# A nanobody against an RNA polymerase alpha C-terminal domain-containing protein

The surface this nanobody covers is a mostly helical patch on the RNA polymerase alpha subunit C-terminal domain-containing protein of Sphaerochaeta associata. All structures and binding effects here are computed, and none of these binders has been made or tested.

Target sequence: MKNSKMEQTCERGHTYEKSTDCPVCPICERMKTEGPFRAILSSPASNALESAGINNLQELANHTESEILKLHGMGPASIPKLRIALSNAGLRFRNS

Starting nanobody: QVKLEESGGGSVQAGGSLRLSCAASGHISSIRVMGWFRQVPGKEREGVARIIAIFDLAWYADSVRDRFTISQDNAKNTVYLQMNSLKLEDTAIYYCTLSNILIPPGDESYHVWGQGTQVTVSS

Co-folded model of the target and the binder:
């Protein structure tokens, strides 16, 4: 059943509902102004990593969990999520 | 709800190359992890390679590192596995997988699995 809004998949693989006259993927638009951590963390936690110059998983792996927890805006609930993300890439937090 | 369509595979002489493809359809999250496991009949499945879509970051098993490359084409919801310098021990059934959530890589509970693609390497 079609209406003026249909599910679409953008060039980057995001699925979204597109209005008739809006050609842009809203997920890609958020990514242009937001880093990838915002897809898995709260805004304060994402801001904390970005402000510390940590913009990818490889850079995150250079830090200990303790160092990350000390960042303003970083709560302990974020650590398990980051640990899982690192492990999927074969990485882990640095040992203290 | 998510379907995986696999292609590629086949037979090749040792030292040769093959390219596997896996296209996903249905509800696909931005944080999805896609990749391949392989299985030799009678043995446990093992992870080969995976890519975390939002980070565009790949992981490879040690046995295939530097020979296999995983990449993605997000316009088509498709991942590719370029397999170079193939060895006899690479012979297996290769299964495309997708998880729409980030879970520990050893936890296969939420993986969607393809039908499997035979790769055969001969001397």
């Amino acid at each position: 059943m079609k209406n003026s809004k249909m599910e679409q998949t953008c060039e980057r693989g995001h699925t979204y509902e597109k209005s008739t006259d809006c050609p842009v993927c809203p997920i890609c638009e958020r990514m242009k102004t937001e880093g990838p951590f915002r897809a898995i963390l709260s805004s304060p936690a994402s801001n904390a990593l970005e402000s510390a110059g940590i913009n990818n998983l490889q850079e995150l792996a250079n830090h200990t969990e303790s160092e990350i927890l000390k960042l303003h805006g970083m709560g302990p609930a974020s650590i398990p999520k980051l640990r899982i993300a690192l492990s999927n890439a074969g990485l882990r937090f640095r040992n203290s | 709800q998510v379907k995986l369509e696999e292609s590629g595979g086949g037979s090749v002489q040792a030292g040769g190359s093959l390219r596997l493809s896996c296209a996903a359809s249905g509800h696909i999250s931005s944080i999805r992890v896609m990749g391949w496991f392989r299985q030799v009949p009678g043995k446990e499945r093992e992870g080969v390679a995976r890519i975390i879509a939002i980070f565009d970051l790949a992981w490879y098993a040690d046995s295939v590192r530097d020979r296999f490359t995983i990449s993605q084409d997000n316009a088509k919801n498709t991942v590719y596995l370029q397999m170079n310098s193939l060895k006899l021990e690479d012979t297996a059934i290769y299964y495309c997988t997708l998880s729409n959530i980030l879970i520990p890589p050893g936890d296969e509970s939420y993986h969607v699995w393809g039908q499997g693609t035979q790769v055969t390497v001969s001397s």

Numbering runs sequentially along each chain and follows no antibody scheme. The patch includes the target's Pro36, Phe37, Ala39, Ile40, Leu57 and Gln58, along with a helical stretch from Lys81 to Ala89. The binder meets it mainly through CDR2 and CDR3. Replacements are always in the binder, and each variant is built on and compared with the current lead, the best design so far.

## I103V

I103V, in CDR3, is predicted to bind far worse. The backbone of binder Ile103 hydrogen-bonds to target Asn88, whereas the valine variant cannot be placed reliably on the target. Valine offers the same backbone groups, so this contact does not explain the drop. The starting design remains the lead.

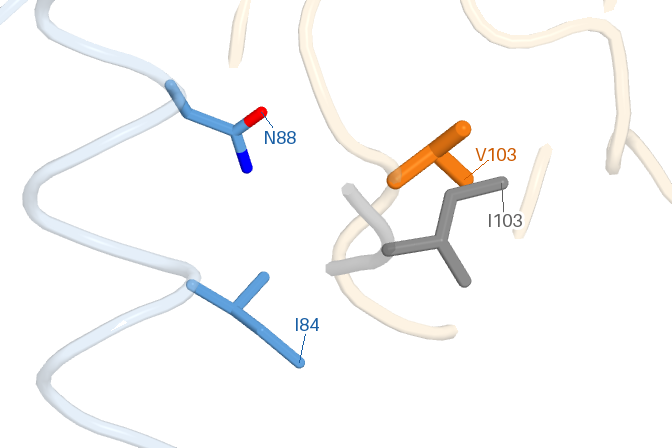
I103V near target Ile84 and Asn88, with the old side chain gray, the new one orange and target residues blue. Each close-up shows one of several predicted models, with close polar atoms joined by dashes; a bond that most other predictions lack is treated as absent in the text.

## S30W/A58L

With S30W in CDR1 and A58L in CDR2, the design ranks far worse. Binder Ser30 only grazes target Ala39, as binder Ala58 does target Ala89, and the variant's position is uncertain. Both replacements add bulk, which may crowd the loops, but either could be responsible.

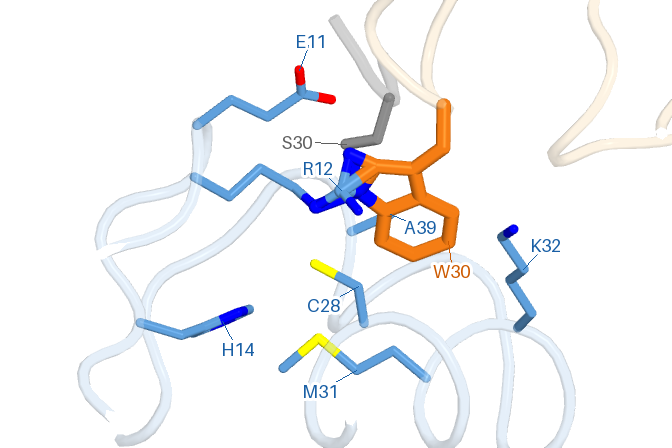
S30W with target residues including Arg12, Met31 and Ala39.

## R32Q

R32Q, in CDR1, is predicted to bind better and becomes the current lead. Neither side chain holds a steady target contact, so the benefit may be indirect. Binder Ile31 gains target Ile40, and binder Ile101 gains target Ala85. Binder Phe55 exchanges target Ile40 for Asn56.

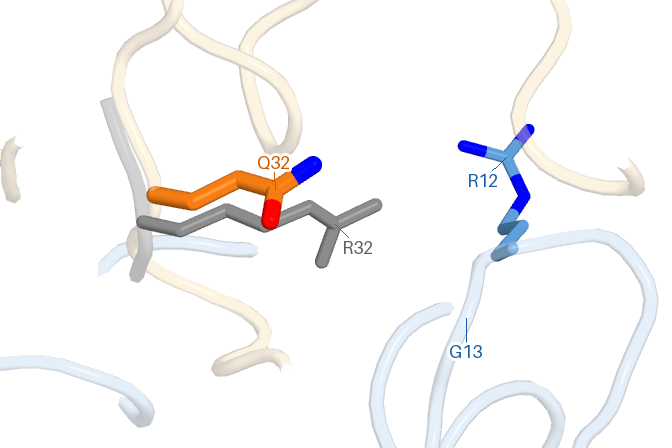
R32Q with target Arg12 and Gly13.

## F55K/L57D/L102F

F55K/L57D/L102F is far less likely to bind, by the model. In the lead, binder Phe55 lies against target Pro36, Phe37, Asn56 and Leu57. Binder Leu57 meets target Leu57, Gln58 and Ala89, while binder Leu102 meets target Ile40 and Lys81. No dependable placement emerges for the variant. Putting charges against largely nonpolar surface is a plausible cost, though the larger ring at 102 may contribute.

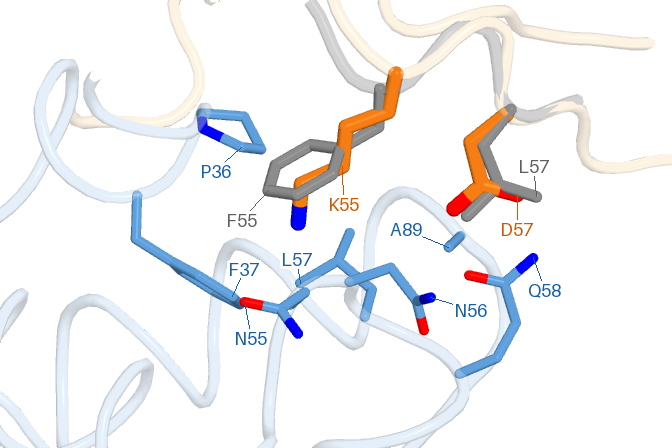
F55K and L57D, overlaid on the earlier pose, near target Pro36, Phe37, Leu57 and Gln58.

## I52H/L57H

The CDR2 pair I52H/L57H ranks far worse. Binder Ile52 rests on target Asn88 and Ala89, and binder Leu57 also reaches Ala89. With two histidines, the model cannot settle on a complex. Flat, polar rings may fit poorly where aliphatic chains sat, but their effects cannot be separated.

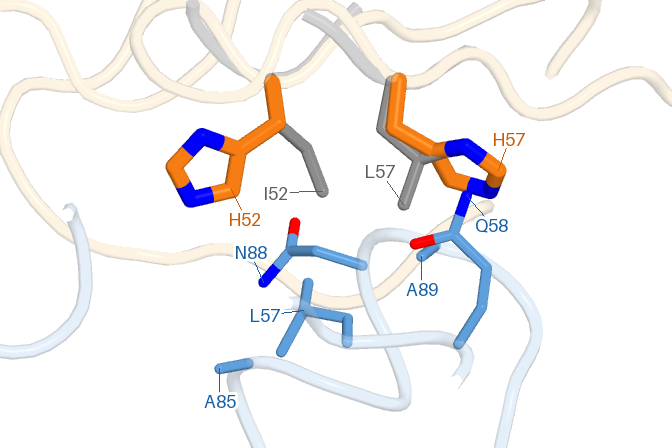
I52H and L57H, overlaid on the earlier pose, near target Leu57, Gln58, Asn88 and Ala89.

## I54V/A58T

I54V/A58T, also in CDR2, is predicted to bind worse. Valine keeps the contact that binder Ile54 makes with target Pro36, and position 58 has no steady partner before or after. Binder Phe55 gains target Ile40 as binder Ile31 loses it. Binder Arg50 loses its hydrogen bond to the backbone of target Ser87 and its packing against Asn88, which may account for the decline.

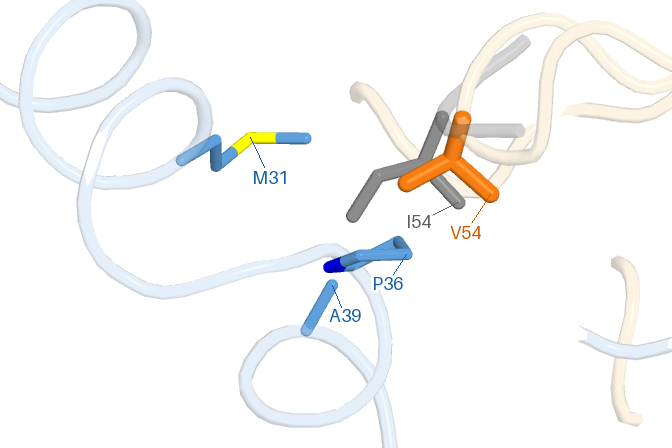
I54V with target Met31, Pro36 and Ala39.

## F55M/I101V/L102F

For F55M/I101V/L102F, predicted binding is far worse. The binder shifts, and its Met55 keeps target Pro36 and Leu57 but gives up Phe37 and Asn56. Binder Val101 retains the backbone hydrogen bond to target Asn88, touches Ile40, and trades packing on Ala85 for a bond between their backbones. Binder Phe102 keeps leucine's partners, while binder Ile31 loses target Ile40. The new contacts may not make up for losing the broad ring at 55.

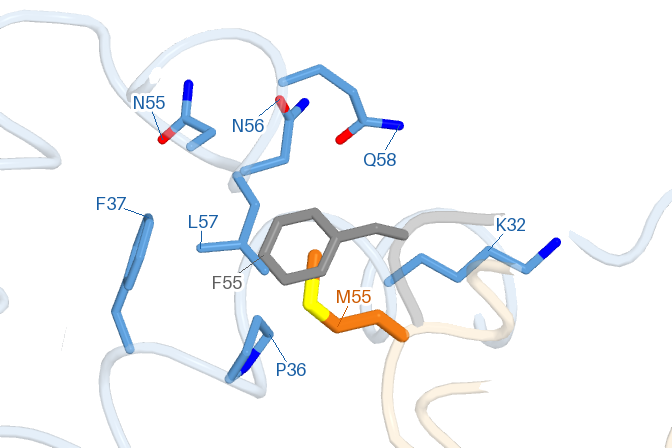
F55M with target residues including Pro36, Phe37, Asn56 and Leu57.

## P105R

P105R, in CDR3, ranks far worse. Binder Pro105 sits against target Ser87 and Asn88, and the arginine variant has no well-defined position on the target. Proline restricts the backbone and offers a compact nonpolar surface. A long, flexible, charged chain does neither, which probably matters here.

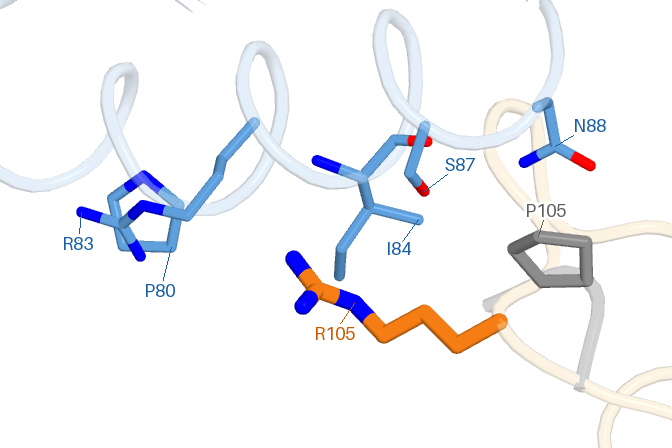
P105R, overlaid on the earlier pose, near target Arg83, Ile84, Ser87 and Asn88.

## I31N/I101F/P104S

The model finds I31N/I101F/P104S far less likely to bind. Binder Ile31 covers target Ala39 and Ile40, but asparagine only brushes Ala39. Binder Phe101 reaches target Ile40 while losing both Ala85 and the backbone hydrogen bond to Asn88. Binder Ser104 scarcely meets target Ile84, on which proline rested. Binder Phe55 also loses target Asn56, and binder Leu57 loses Ala89. The interface thins in several places, so no single replacement can be blamed.

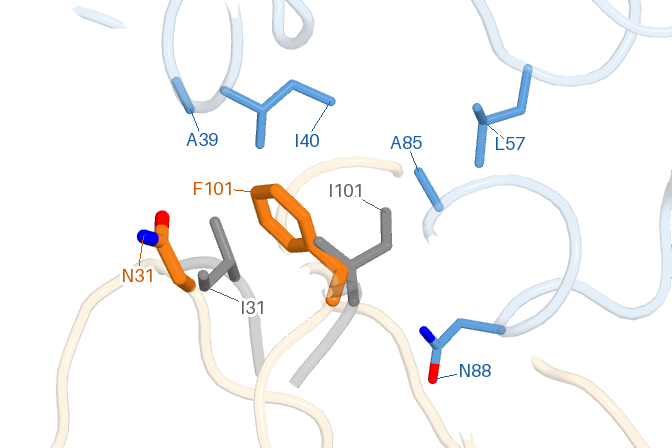
I101F and I31N near target Ala39, Ile40, Ala85 and Asn88.

## L57P

On its own, L57P is predicted to bind far worse. Of leucine's target partners, Leu57, Gln58 and Ala89, proline keeps only Gln58. The binder moves, its Ile31 leaving target Ile40 and its Trp59 leaving Ala89. Proline's short reach and constrained backbone probably disturb this part of CDR2.

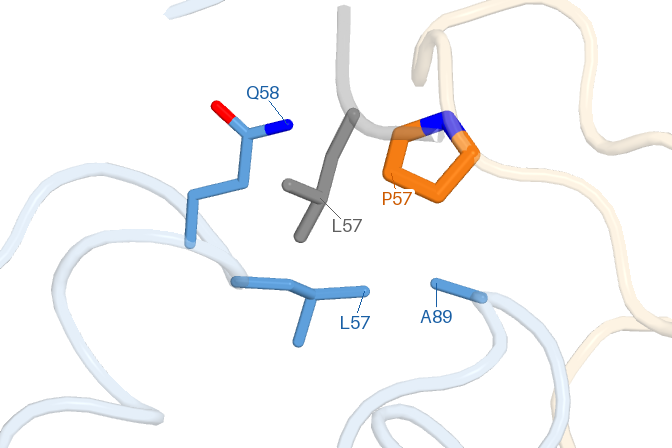
L57P with target Leu57, Gln58 and Ala89.

## V33D/F55W

V33D/F55W ranks far worse. Binder Val33, in CDR1, lightly touches target Asn88, while binder Phe55 occupies the site by target Pro36 and Phe37. The variant's placement is too uncertain to assign contacts. Tryptophan may be too large, or aspartate's charge may be costly at the interface edge.

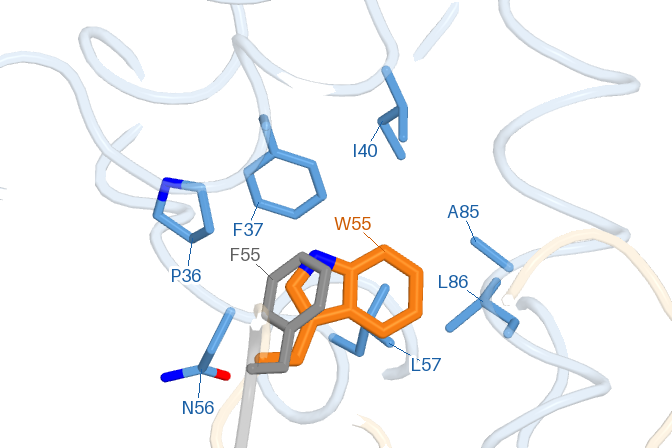
F55W, overlaid on the earlier pose, near target Pro36, Phe37, Ile40 and Leu57.

## N100S

N100S, in CDR3, ranks about the same, and the R32Q design stays the lead. Asparagine and serine both make only glancing contact with target Asn88, consistent with a position that accepts either small polar side chain.

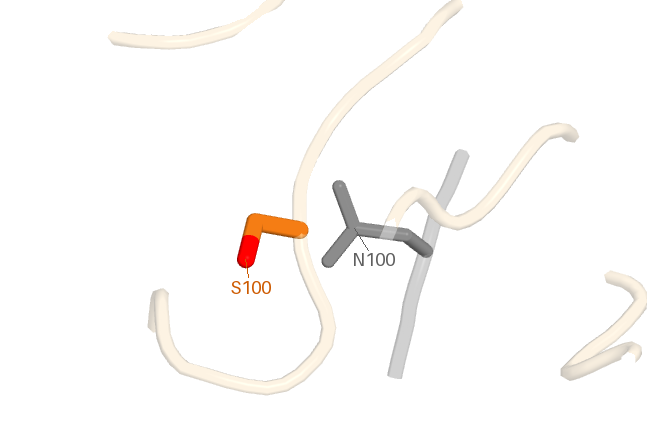
N100S, with no target residue close enough to be drawn.

## F55Y/I103L

Predicted binding for F55Y/I103L is far worse. Binder Tyr55 keeps target Pro36 and Leu57, adds Met31 and hydrogen-bonds to the Pro36 backbone, but loses Phe37 and Asn56. Binder Leu103 preserves the backbone bond to target Asn88. Elsewhere, binder Ile31 loses target Ile40 and binder Ile54 loses Pro36. A new hydrogen bond need not repay lost packing, although the change at 103 could also be responsible.

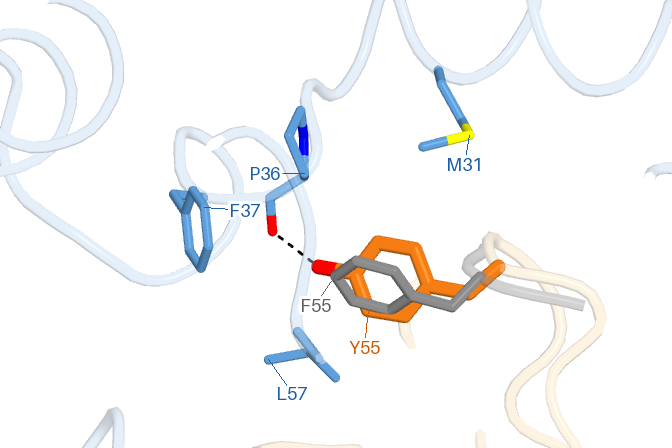
F55Y near target Met31, Pro36, Phe37 and Leu57, with the old binder overlaid on the new pose.

## R50Y/W59F

R50Y/W59F, in CDR2, is far less likely to bind, by the model. Binder Arg50 hydrogen-bonds to the backbone of target Ser87 and Asn88, and binder Trp59 lies against target Ala89. The variant yields no trustworthy complex. Arginine suits the exposed carbonyls at a helix end, a role tyrosine would struggle to fill, and the smaller ring at 59 may cost packing too.

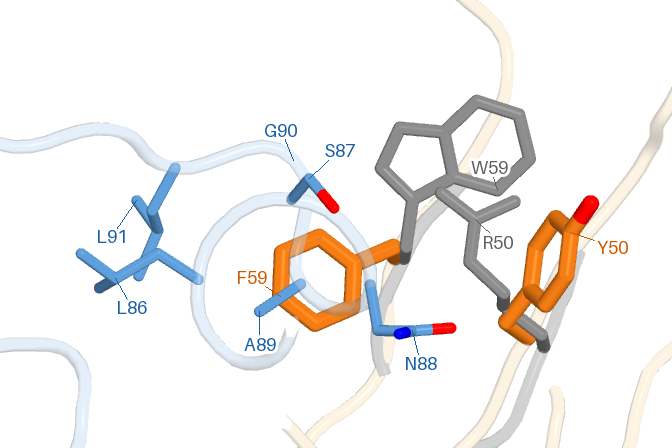
R50Y and W59F, overlaid on the earlier pose, near target Ser87, Asn88, Ala89 and Gly90.

## S99H/Y110A

The CDR3 pair S99H/Y110A is predicted to bind better and becomes the current lead, retaining R32Q. Binder Ser99 has no steady target contact, but the longer histidine hydrogen-bonds to target Asn88. Position 110 has no steady contact in either form. Binder Phe55 trades target Asn56 for Ile40, binder Ile31 loses Ile40, and binder Leu57 loses Ala89. The new bond is a plausible source of the gain, but an indirect effect of Y110A cannot be excluded.

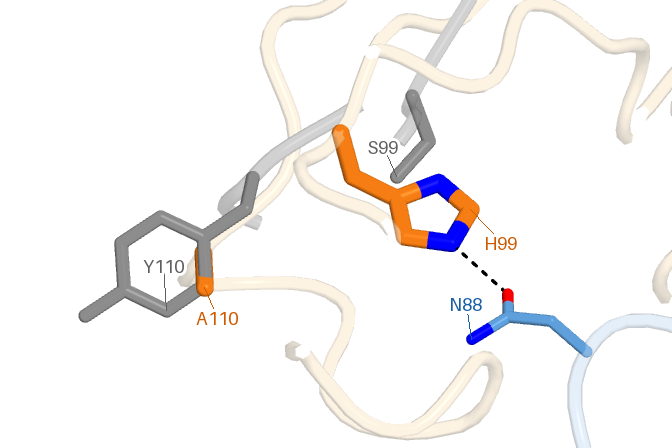
S99H and Y110A with target Asn88.

## R50P/I54A/L102Y

R50P/I54A/L102Y ranks far worse, and the model cannot dock it with any certainty. Proline cannot supply binder Arg50's hydrogen bonds to target Ser87 and Asn88. Alanine offers target Pro36 less surface than isoleucine, and tyrosine adds bulk where leucine meets target Ile40 and Lys81. Any of these could contribute.

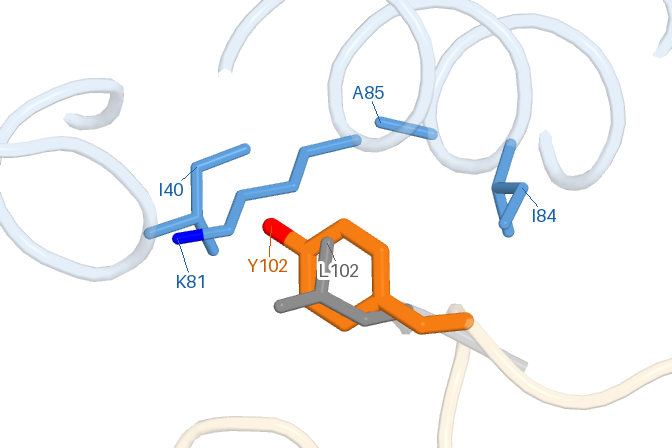
L102Y, overlaid on the earlier pose, near target Ile40, Lys81, Ile84 and Ala85.

## I31K/Q32R/L57Q

I31K/Q32R/L57Q is more likely to bind, by the model, and becomes the current lead. Binder Lys31 reaches target Ala39 and Ile40, where isoleucine in the preceding lead meets only Ala39. Lysine's long hydrocarbon stem can pack while its charge stays exposed. Binder Gln57 contacts target Ala89 in place of Leu57 and Gln58, and binder Phe55 returns from target Ile40 to Asn56. Q32R restores the original arginine, still without a steady contact. Credit belongs to the combination, which shows that glutamine at 32 is dispensable in this setting.

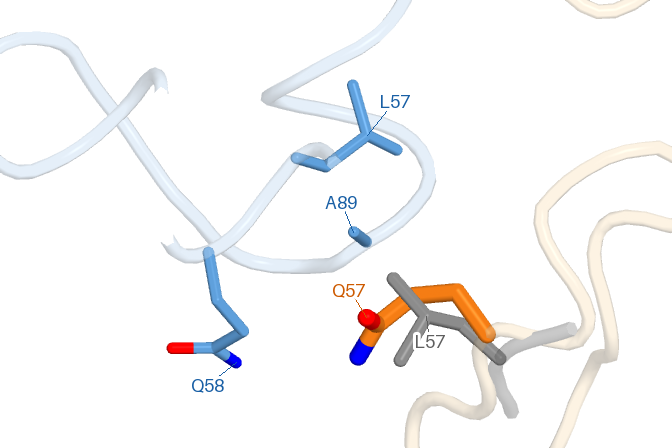
L57Q with target Leu57, Gln58 and Ala89.

## The overall best design

The best design carries I31K/L57Q/S99H/Y110A relative to the start. It ranks far better than the starting nanobody, and its interface is predicted with confidence.

Final nanobody: QVKLEESGGGSVQAGGSLRLSCAASGHISSKRVMGWFRQVPGKEREGVARIIAIFDQAWYADSVRDRFTISQDNAKNTVYLQMNSLKLEDTAIYYCTLHNILIPPGDESAHVWGQGTQVTVSS

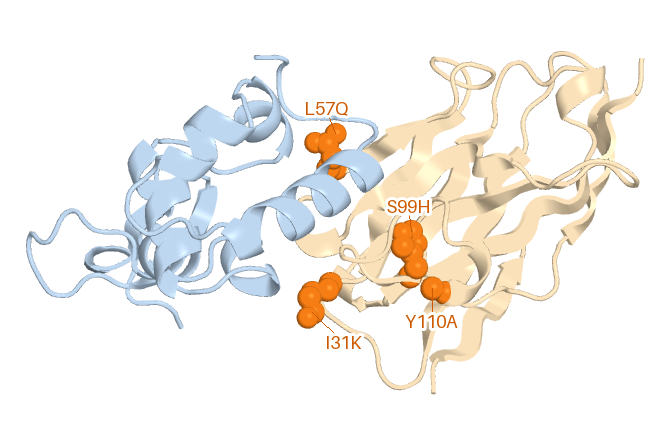
The final complex, with the target pale blue, the binder pale orange and side chains that differ from the start as orange spheres.

## What this target wants from a binder

The predictions favor a cluster of hydrogen bonds around target Asn88. Binder Arg50 engages the backbone there and at Ser87, while His99 and the backbones of Ile101 and Ile103 also bond to Asn88.

Around this polar center they favor close nonpolar packing. Binder Phe55 covers target Pro36, Phe37 and Leu57, with binder Ile54 alongside. Binder Ile52 and Trp59 cover target Ala89. In CDR3, Leu102 meets target Ile40 and Lys81, and Pro104 and Pro105 lie along the helix from target Ile84 to Asn88. Long polar side chains are accommodated at binder positions 31 and 57, as lysine and glutamine, and position 100 accepts serine.

The clearest things to avoid, each tried alone, are proline at binder position 57, valine at 103 and arginine at 105. Every variant that replaces binder Arg50, Phe55 or Leu102 also ranks far worse, though always alongside other replacements, so the predictions favor keeping these residues without establishing what each contributes.